Side-chain substitutions in a minibinder against a DUF4362 protein

The target is a DUF4362 domain-containing protein from Bacillaceae, possibly a single domain of it. The binder is an 86-residue minibinder.

Target sequence: MKIQYKKYALPIVSLALFTLIGCANNEKNNNKNETYTFEASKKRGDIIENNDKIYNIEKLDTFVENYNSNKDDSVRITKFNNKNEPIIIDLTVKKEKGSTSIYYDVDYTKTSEKHNENKDIQYSNNTCQKIQKDTGDNKVTYKLECPDTINLITAPK

Starting binder: MSKLEKIKKIAEELGFPAYLLKGDKLLVFFPNKPGTSISFREKEDGEIRVPSKSQVKNAYILFKKLGLEKFNAEKMRIFFEEMLKE

Computed backbone of the complex, before any changes:
């Protein structure tokens, strides 16, 4: 009980401090970004790609292991562009009769950049058949196999 | 109870497994179509959004036809009931 209280109090205090500083001086610029800021995403334990730095990559390793072991899992990858605008990717492994599927969701609604040929696609989902960690000499690449191959993250060893 | 939690409850009552992810997205599986899912997200203005591109094209059309951007429990139940017929 005491340990649970301390854990909850720490994240709440950090988020409130962020909000108070921003709200006083910024009318609305940070309001929609506060849930998906770099700091908030890091505290929630998202896998993060930000300016070639990657955080919490071990959670993606665990996800791949769980996929290979037919265990349910869910992870969020948040990728920030040079304007600190996030693209939010959710992966969910779910065991089904006869197969293990990966449910892939992408939310582009928080970025001004276009990431596909059809600008009307702001939020999409798909089912993918495989995720793998492709280990090279100096890097690892996490690849998702859907109708197309998606490079989720490339990280140094 | 948030709108996504209300949707989750309705989905589960009708046999759709549903999972609230990170508090801000609901992933719902189709019991009659293995490998098929739809995601619900609540926007900052309180409206509900579903993917406009997914393997469940008819779901988006029905969602829009029912006006479910504004949550309505009766219409949400109709949505899931119609999805079971697909």
């Amino acid at each position: 009980m005491k340990i649970q209280y301390k854990k909850y109090a720490l994240p709440i205090v950090s988020l409130a401090l962020f909000t108070l500083i921003g709200c006083a001086n910024n009318e609305k610029n940070n309001n929609k970004n506060e849930t998906y800021t770099f700091e908030a995403s890091k505290k929630r334990g998202d896998i993060i790609e930000n300016n070639d730095k990657i955080y919490n990559i071990e959670k993606l390793d665990t996800f791949v292991e769980n996929y290979n072991s037919n265990k349910d899992d869910s992870v969020r990858i948040t990728k920030f562009n040079n304007k600190n605008e996030p693209i939010i990717i959710d992966l969910t492994v779910k065991k089904e009769k006869g197969s293990t599927s990966i449910y892939y969701d992408v939310d582009y609604t928080k970025t001004s950049e276009k990431h596909n040929e059809n600008k009307d696609i702001q939020y999409s989902n798909n089912t993918c058949q495989k995720i793998q960690k492709d280990t090279g000499d100096n890097k690892v690449t996490y690849k998702l196999e859907c109708p197309d191959t998606i490079n989720l993250i490339t990280a140094p060893k | 109870m948030s709108k996504l939690e209300k949707i989750k409850k309705i989905a589960e009552e009708l046999g759709f497994p549903a999972y609230l992810l990170k508090g801000d997205k609901l992933l719902v599986f189709f019991p009659n179509k293995p490998g098929t899912s739809i995601s619900f997200r609540e926007k900052e203005d309180g409206e509900i959004r579903v993917p406009s591109k997914s393997q469940v094209k008819n779901a988006y059309i029905l969602f829009k036809k029912l006006g479910l951007e504004k949550f309505n429990a009766e219409k949400m139940r109709i949505f899931f009931e119609e999805m079971l017929k697909e």

The site lies mostly on the target's strands. It offers acidic Asp90 and Asp105, basic Arg76 and Lys94, aromatic Tyr103, and a stretch from Tyr123 to Thr127 available for hydrogen bonding. Every structure here, and every gain, loss or tie, is computed rather than measured. Substitutions are always in the binder, and the target's residues are marked as such.

1. Q: Binder Tyr19 rests against target Lys94 and hydrogen-bonds to it. What would you expect Tyr19Leu to do to binding? A: Probably strengthen it greatly, making this the best design so far. Leu19 only grazes target Ser74 and Thr92. Elsewhere, binder Lys22 and Gly35 gain hydrogen bonds and binder Arg41 no longer sits near the like charge of target Arg76, so the benefit may be indirect.

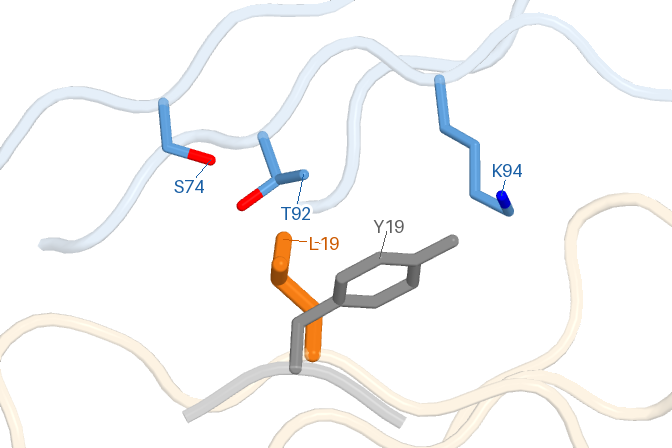
Tyr19Leu, old side chain gray and new orange, with target Ser74, Thr92 and Lys94 in blue. These views use one predicted model apiece and draw its polar contacts as dashes; the discussion ignores those that don't recur across predictions.

2. Q: Binder Ser39 hydrogen-bonds to target Asp105, and binder Gln55 to target Thr127. Does Ser39Lys+Gln55Asn damage the interface? A: Yes, predicted binding suffers badly. Lys39 touches target Asp105 without a salt bridge, Asn55 hardly reaches target Thr127, and binder Pro51 loses some packing. Both hydrogen bonds disappear, suggesting that side-chain length matters at one or both positions.

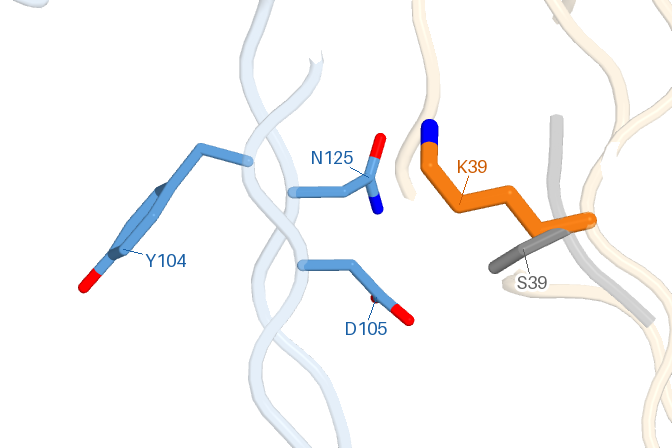
Ser39Lys with target Tyr104, Asp105 and Asn125.

3. Q: Binder Ser37 contacts target Tyr103 and Asn125, while binder Glu44 touches target Lys32 and pairs with target Lys110. Would Ser37Lys+Glu44Tyr bind more weakly or more strongly than the best design so far? A: Much more weakly, by prediction. Lys37 gains a salt bridge to target Asp105, but Tyr44 loses the glutamate's contacts and the binder sits differently. Either added bulk or lost charge pairing could be responsible.

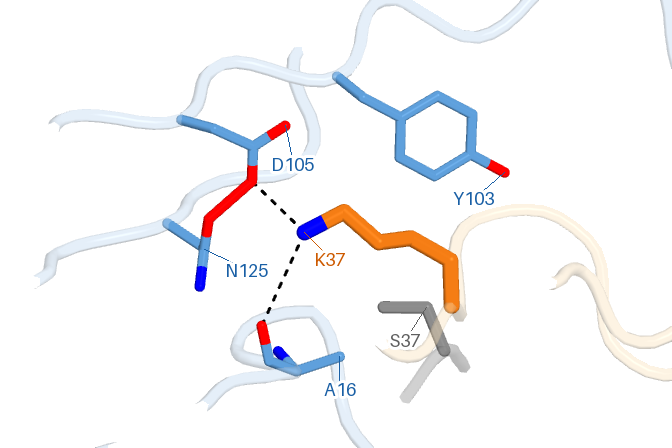
Ser37Lys with target Tyr103, Asp105 and Asn125, the earlier binder overlaid on the mutant's pose.

4. Q: Binder Asp24 hydrogen-bonds to target Tyr36 and forms a salt bridge with target Arg76. Binder Arg41 pairs with target Asp105 and lies against target Tyr123. Does Asp24Ser+Arg41Met strengthen binding? A: No, modelled binding gets far weaker. Ser24 has no lasting contact, while Met41 touches target Asp107 and Tyr123. Removing the salt bridges probably hurts, though the substitutions cannot be judged separately.

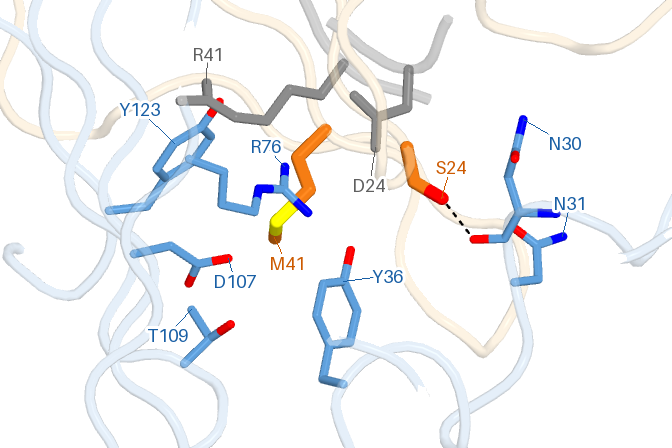
Asp24Ser+Arg41Met with target Tyr36, Arg76, Asp107 and Tyr123.

5. Q: Binder Phe29 lies against target Lys94 and Tyr103, and binder Gly35 makes backbone hydrogen bonds to target Glu96, Tyr103 and Thr127. Is Phe29Leu+Gly35Leu beneficial, detrimental or neutral? A: Strongly detrimental, as computed. Leu29 keeps the same neighbours, but Leu35 retains only target Thr127. The loop may need glycine's flexibility, or leucine may be a poor replacement for the ring.

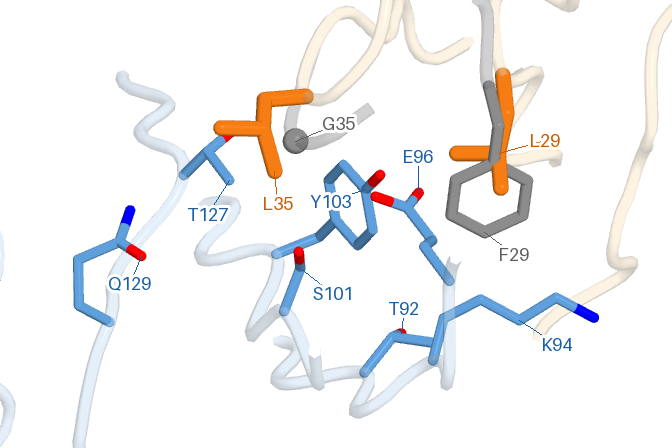
Phe29Leu+Gly35Leu with target Lys94, Glu96, Tyr103 and Thr127.

6. Q: Binder Phe29 meets target Lys94 and Tyr103, while binder Ile38 just brushes target Asn125. What should Phe29Leu+Ile38Arg do to binding? A: It is expected to weaken it greatly. The binder shifts position, with Leu29 keeping its partners and Arg38 grazing target Thr19. Phe29Leu is again a suspect, but a charge at position 38 could also disturb the binder's own packing.

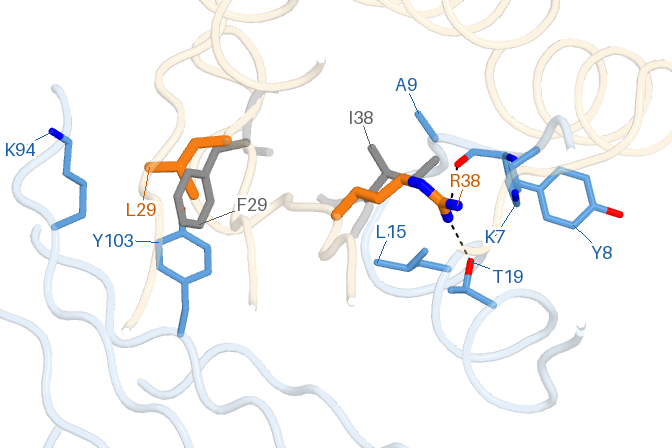
Phe29Leu+Ile38Arg with target Thr19, Lys94 and Tyr103, the earlier binder overlaid on the mutant's pose.

7. Q: Binder Lys22 contacts target Arg44 and Arg76 and pairs with target Asp46. Binder Arg41 pairs with target Asp105 and touches target Tyr123. Does Lys22Tyr+Arg41Phe damage the interface? A: No, predicted binding benefits, and both substitutions are carried forward. Tyr22 packs against target Arg44, Arg76 and Asp90 and hydrogen-bonds to the backbone of target Val75 and Arg76. Phe41 lies against target Asp105 and Tyr123. Together, the new contacts seem to outweigh the lost salt bridges.

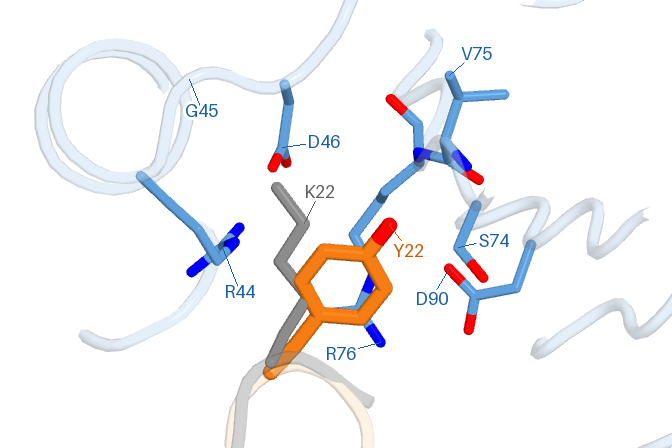
Lys22Tyr with target Arg44, Asp46, Val75, Arg76 and Asp90.

8. Q: Binder Lys25 forms salt bridges with target Asp90 and Asp105, and binder Lys53 bonds backbone to backbone with target Asn125. Would Lys25Glu+Lys53Ile make binding weaker or stronger? A: Far weaker, the prediction says. The mutant cannot be placed reliably, so its contacts are unknown. Repulsion between Glu25 and the target's aspartates is a plausible cause.

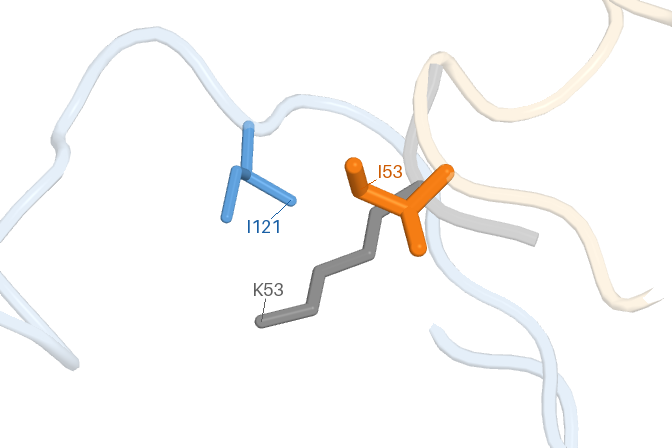
Lys53Ile with target Ile121, the mutant overlaid on the earlier design's pose.

9. Q: The ring of binder Phe29 rests on target Lys94 and Tyr103. Does Phe29Ile alone strengthen binding? A: No, computed binding gets much weaker. No dependable bound arrangement emerges. A branched aliphatic side chain probably cannot replace the flat ring here, which also fits both mutants containing Phe29Leu.

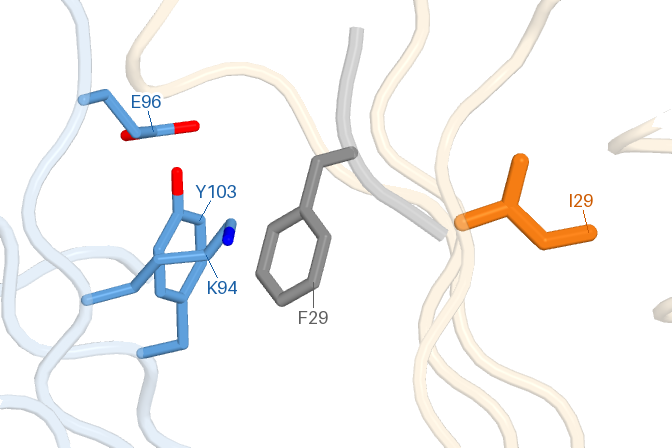
Phe29Ile with target Lys94, Glu96 and Tyr103, the mutant overlaid on the earlier design's pose.

10. Q: Binder Pro17 has no persistent target contact, and binder Phe41 touches target Asp105 and Tyr123. Which label fits Pro17Asp+Phe41Tyr: beneficial, detrimental or neutral? A: Beneficial, by prediction, and this becomes the best design so far. Asp17 forms a salt bridge with target Lys94, Tyr41 stays against target Tyr123, and binder Lys25 adds packing with target Asp105. The new charge pair is an attractive explanation, but neither substitution is tested alone.

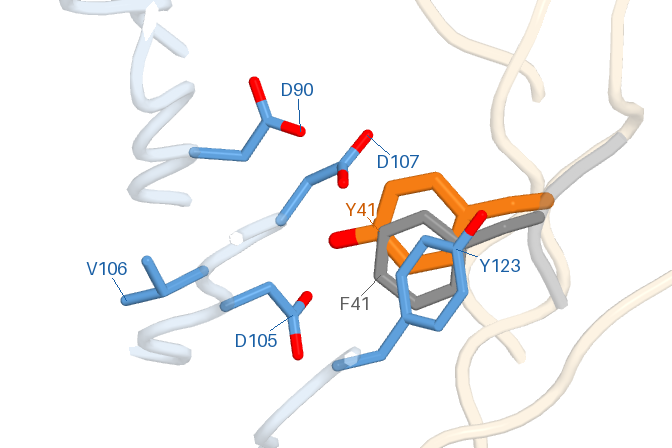
Phe41Tyr with target Asp105, Asp107 and Tyr123.

11. Q: Binder Lys25 pairs with target Asp90 and Asp105, while binder Val50 scarcely meets target Tyr123. What would you expect of Lys25Glu+Val50Ser? A: A large drop in predicted binding. The binder's placement is uncertain. A second such result with Glu25 supports the idea of charge repulsion, although Ser50 may contribute.

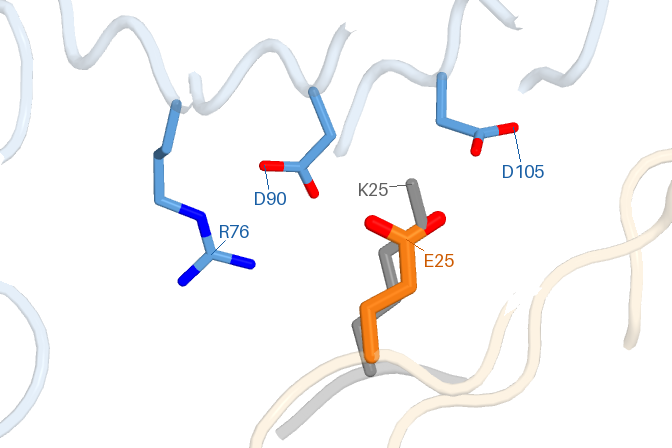
Lys25Glu with target Arg76, Asp90 and Asp105, the mutant overlaid on the earlier design's pose.

12. Q: Binder Leu21 touches target Ser74, while binder Gln55 touches target Asn126 and hydrogen-bonds to target Thr127. Does Leu21Phe+Gln55Met harm the interface? A: Yes, binding is expected to suffer. Phe21 also reaches target Asp90, and Met55 lies along target Asn125 to Thr127 without the hydrogen bond. Binder Tyr22 loses its bonds to the target backbone and its contact with target Asp90, perhaps through crowding. The added packing apparently fails to repay these losses.

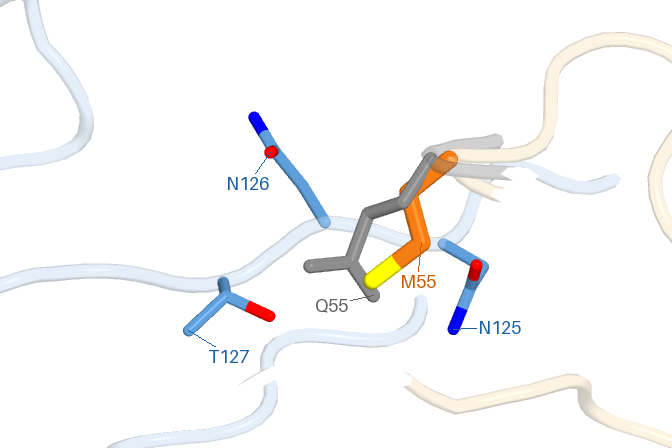
Gln55Met with target Asn125, Asn126 and Thr127.

13. Q: Binder Tyr41 leans on target Tyr123. Would Tyr41Gln bind more weakly or more strongly? A: Probably neither; the predictions are roughly equal, and Tyr41 stays. Gln41 hydrogen-bonds to target Asp107 and binder Arg49 gains a salt bridge to target Asp105, while binder Tyr22 loses some contacts. Polar interactions seem able to make up for the ring here.

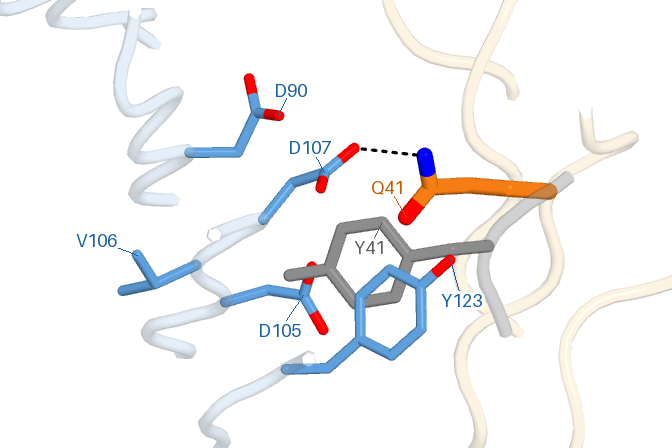
Tyr41Gln with target Asp105, Asp107 and Tyr123.

14. Q: Binder Tyr22 touches target Arg44, Arg76 and Asp90 and bonds to the backbone of target Val75 and Arg76. Does Tyr22Phe strengthen binding? A: No, modelled binding stays about the same, and Tyr22 is kept. Phe22 packs against target Ser74, Val75, Arg76 and Asp90 without those hydrogen bonds, suggesting that the hydroxyl is dispensable.

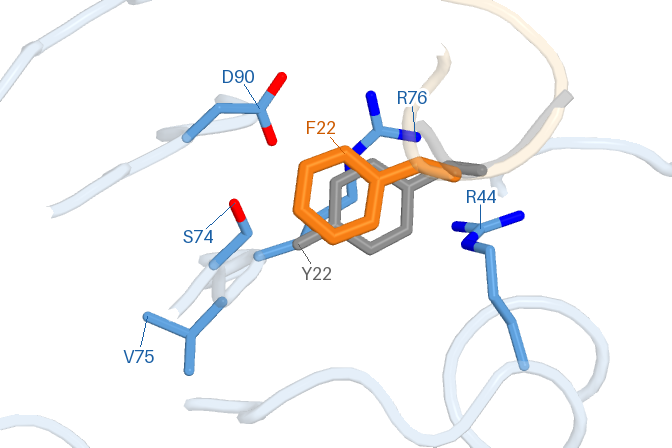
Tyr22Phe with target Arg44, Ser74, Val75, Arg76 and Asp90.

15. Q: Binder Lys53 touches target Ile121 and Ser124 and shares a backbone hydrogen bond with target Asn125. Is Lys53Val beneficial, detrimental or neutral? A: Neutral, as computed, so Lys53 remains. Val53 preserves all these contacts, which apparently need no charge. This tolerance also points toward Glu25 as the main problem in mutant 8.

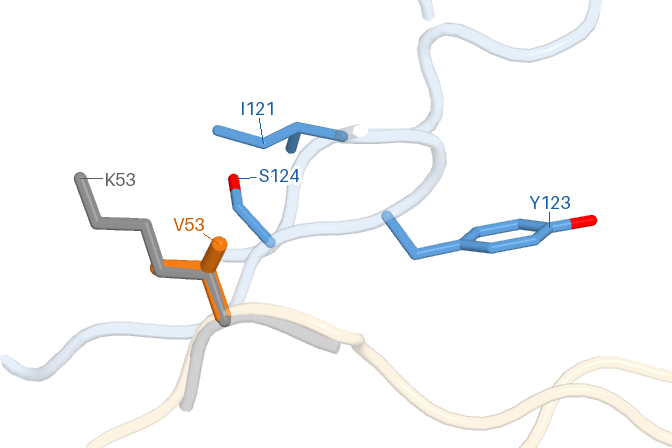
Lys53Val with target Ile121, Tyr123 and Ser124.

16. Q: Binder Tyr22 contacts target Arg44, Val75, Arg76 and Asp90, while binder Asp45 has no stable target partner. What would you expect Tyr22Phe+Asp45Lys to do to binding? A: Weaken it greatly, according to the prediction. No trustworthy placement is found. Since Tyr22Phe alone is neutral, Asp45Lys is implicated, by itself or in combination. The contacts do not explain why.

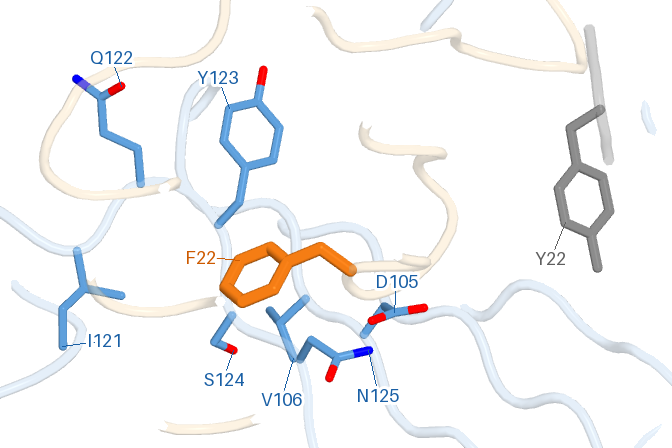
Tyr22Phe with target Asp105, Tyr123 and Asn125, the mutant overlaid on the earlier design's pose.

The best design overall is mutant 10, which carries Pro17Asp+Tyr19Leu+Lys22Tyr+Arg41Tyr and is predicted to bind far better than the start.

Final binder: MSKLEKIKKIAEELGFDALLLYGDKLLVFFPNKPGTSISFYEKEDGEIRVPSKSQVKNAYILFKKLGLEKFNAEKMRIFFEEMLKE

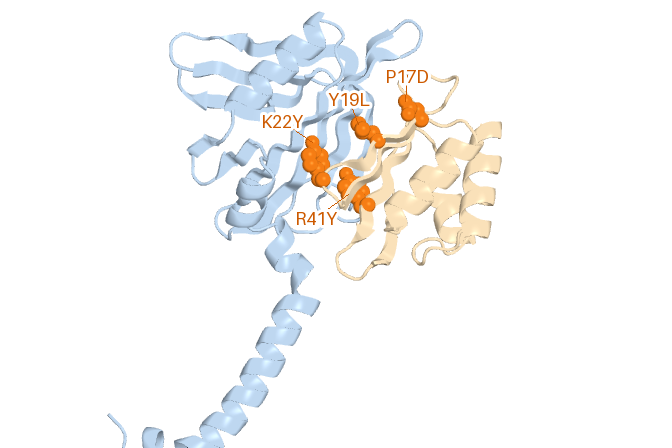
The final complex, target pale blue and binder pale orange, with side chains that differ from the start as orange spheres.

Against this target, the predictions favor matched charges alongside aromatic packing. Binder Lys25 meets target Asp90 and Asp105, while binder Asp24 and Asp17 meet target Arg76 and Lys94, respectively. Binder Phe29 covers target Lys94 and Tyr103, and either tyrosine or phenylalanine at binder position 22 suits the surface around target Arg76. Single substitutions give the clearest support to phenylalanine over isoleucine at 29 and leucine over tyrosine at 19. The evidence for the charge pairs comes from double mutants.

The favored designs also keep binder Gly35, the small polar Ser37 and Ser39, and a hydrogen-bonding Gln55, while the backbone of binder Ser52 and Lys53 pairs with target Tyr123 and Asn125. There is some freedom at binder position 41, which accepts tyrosine or glutamine, and at 53, which accepts lysine or valine.

In the binder, the predictions argue against an acid at 25, an aliphatic replacement at 29 and lysine at 45. More tentatively, they disfavor bulky side chains at 35, 37 and 39, and trading the hydrogen bond at 55 for extra nonpolar contact.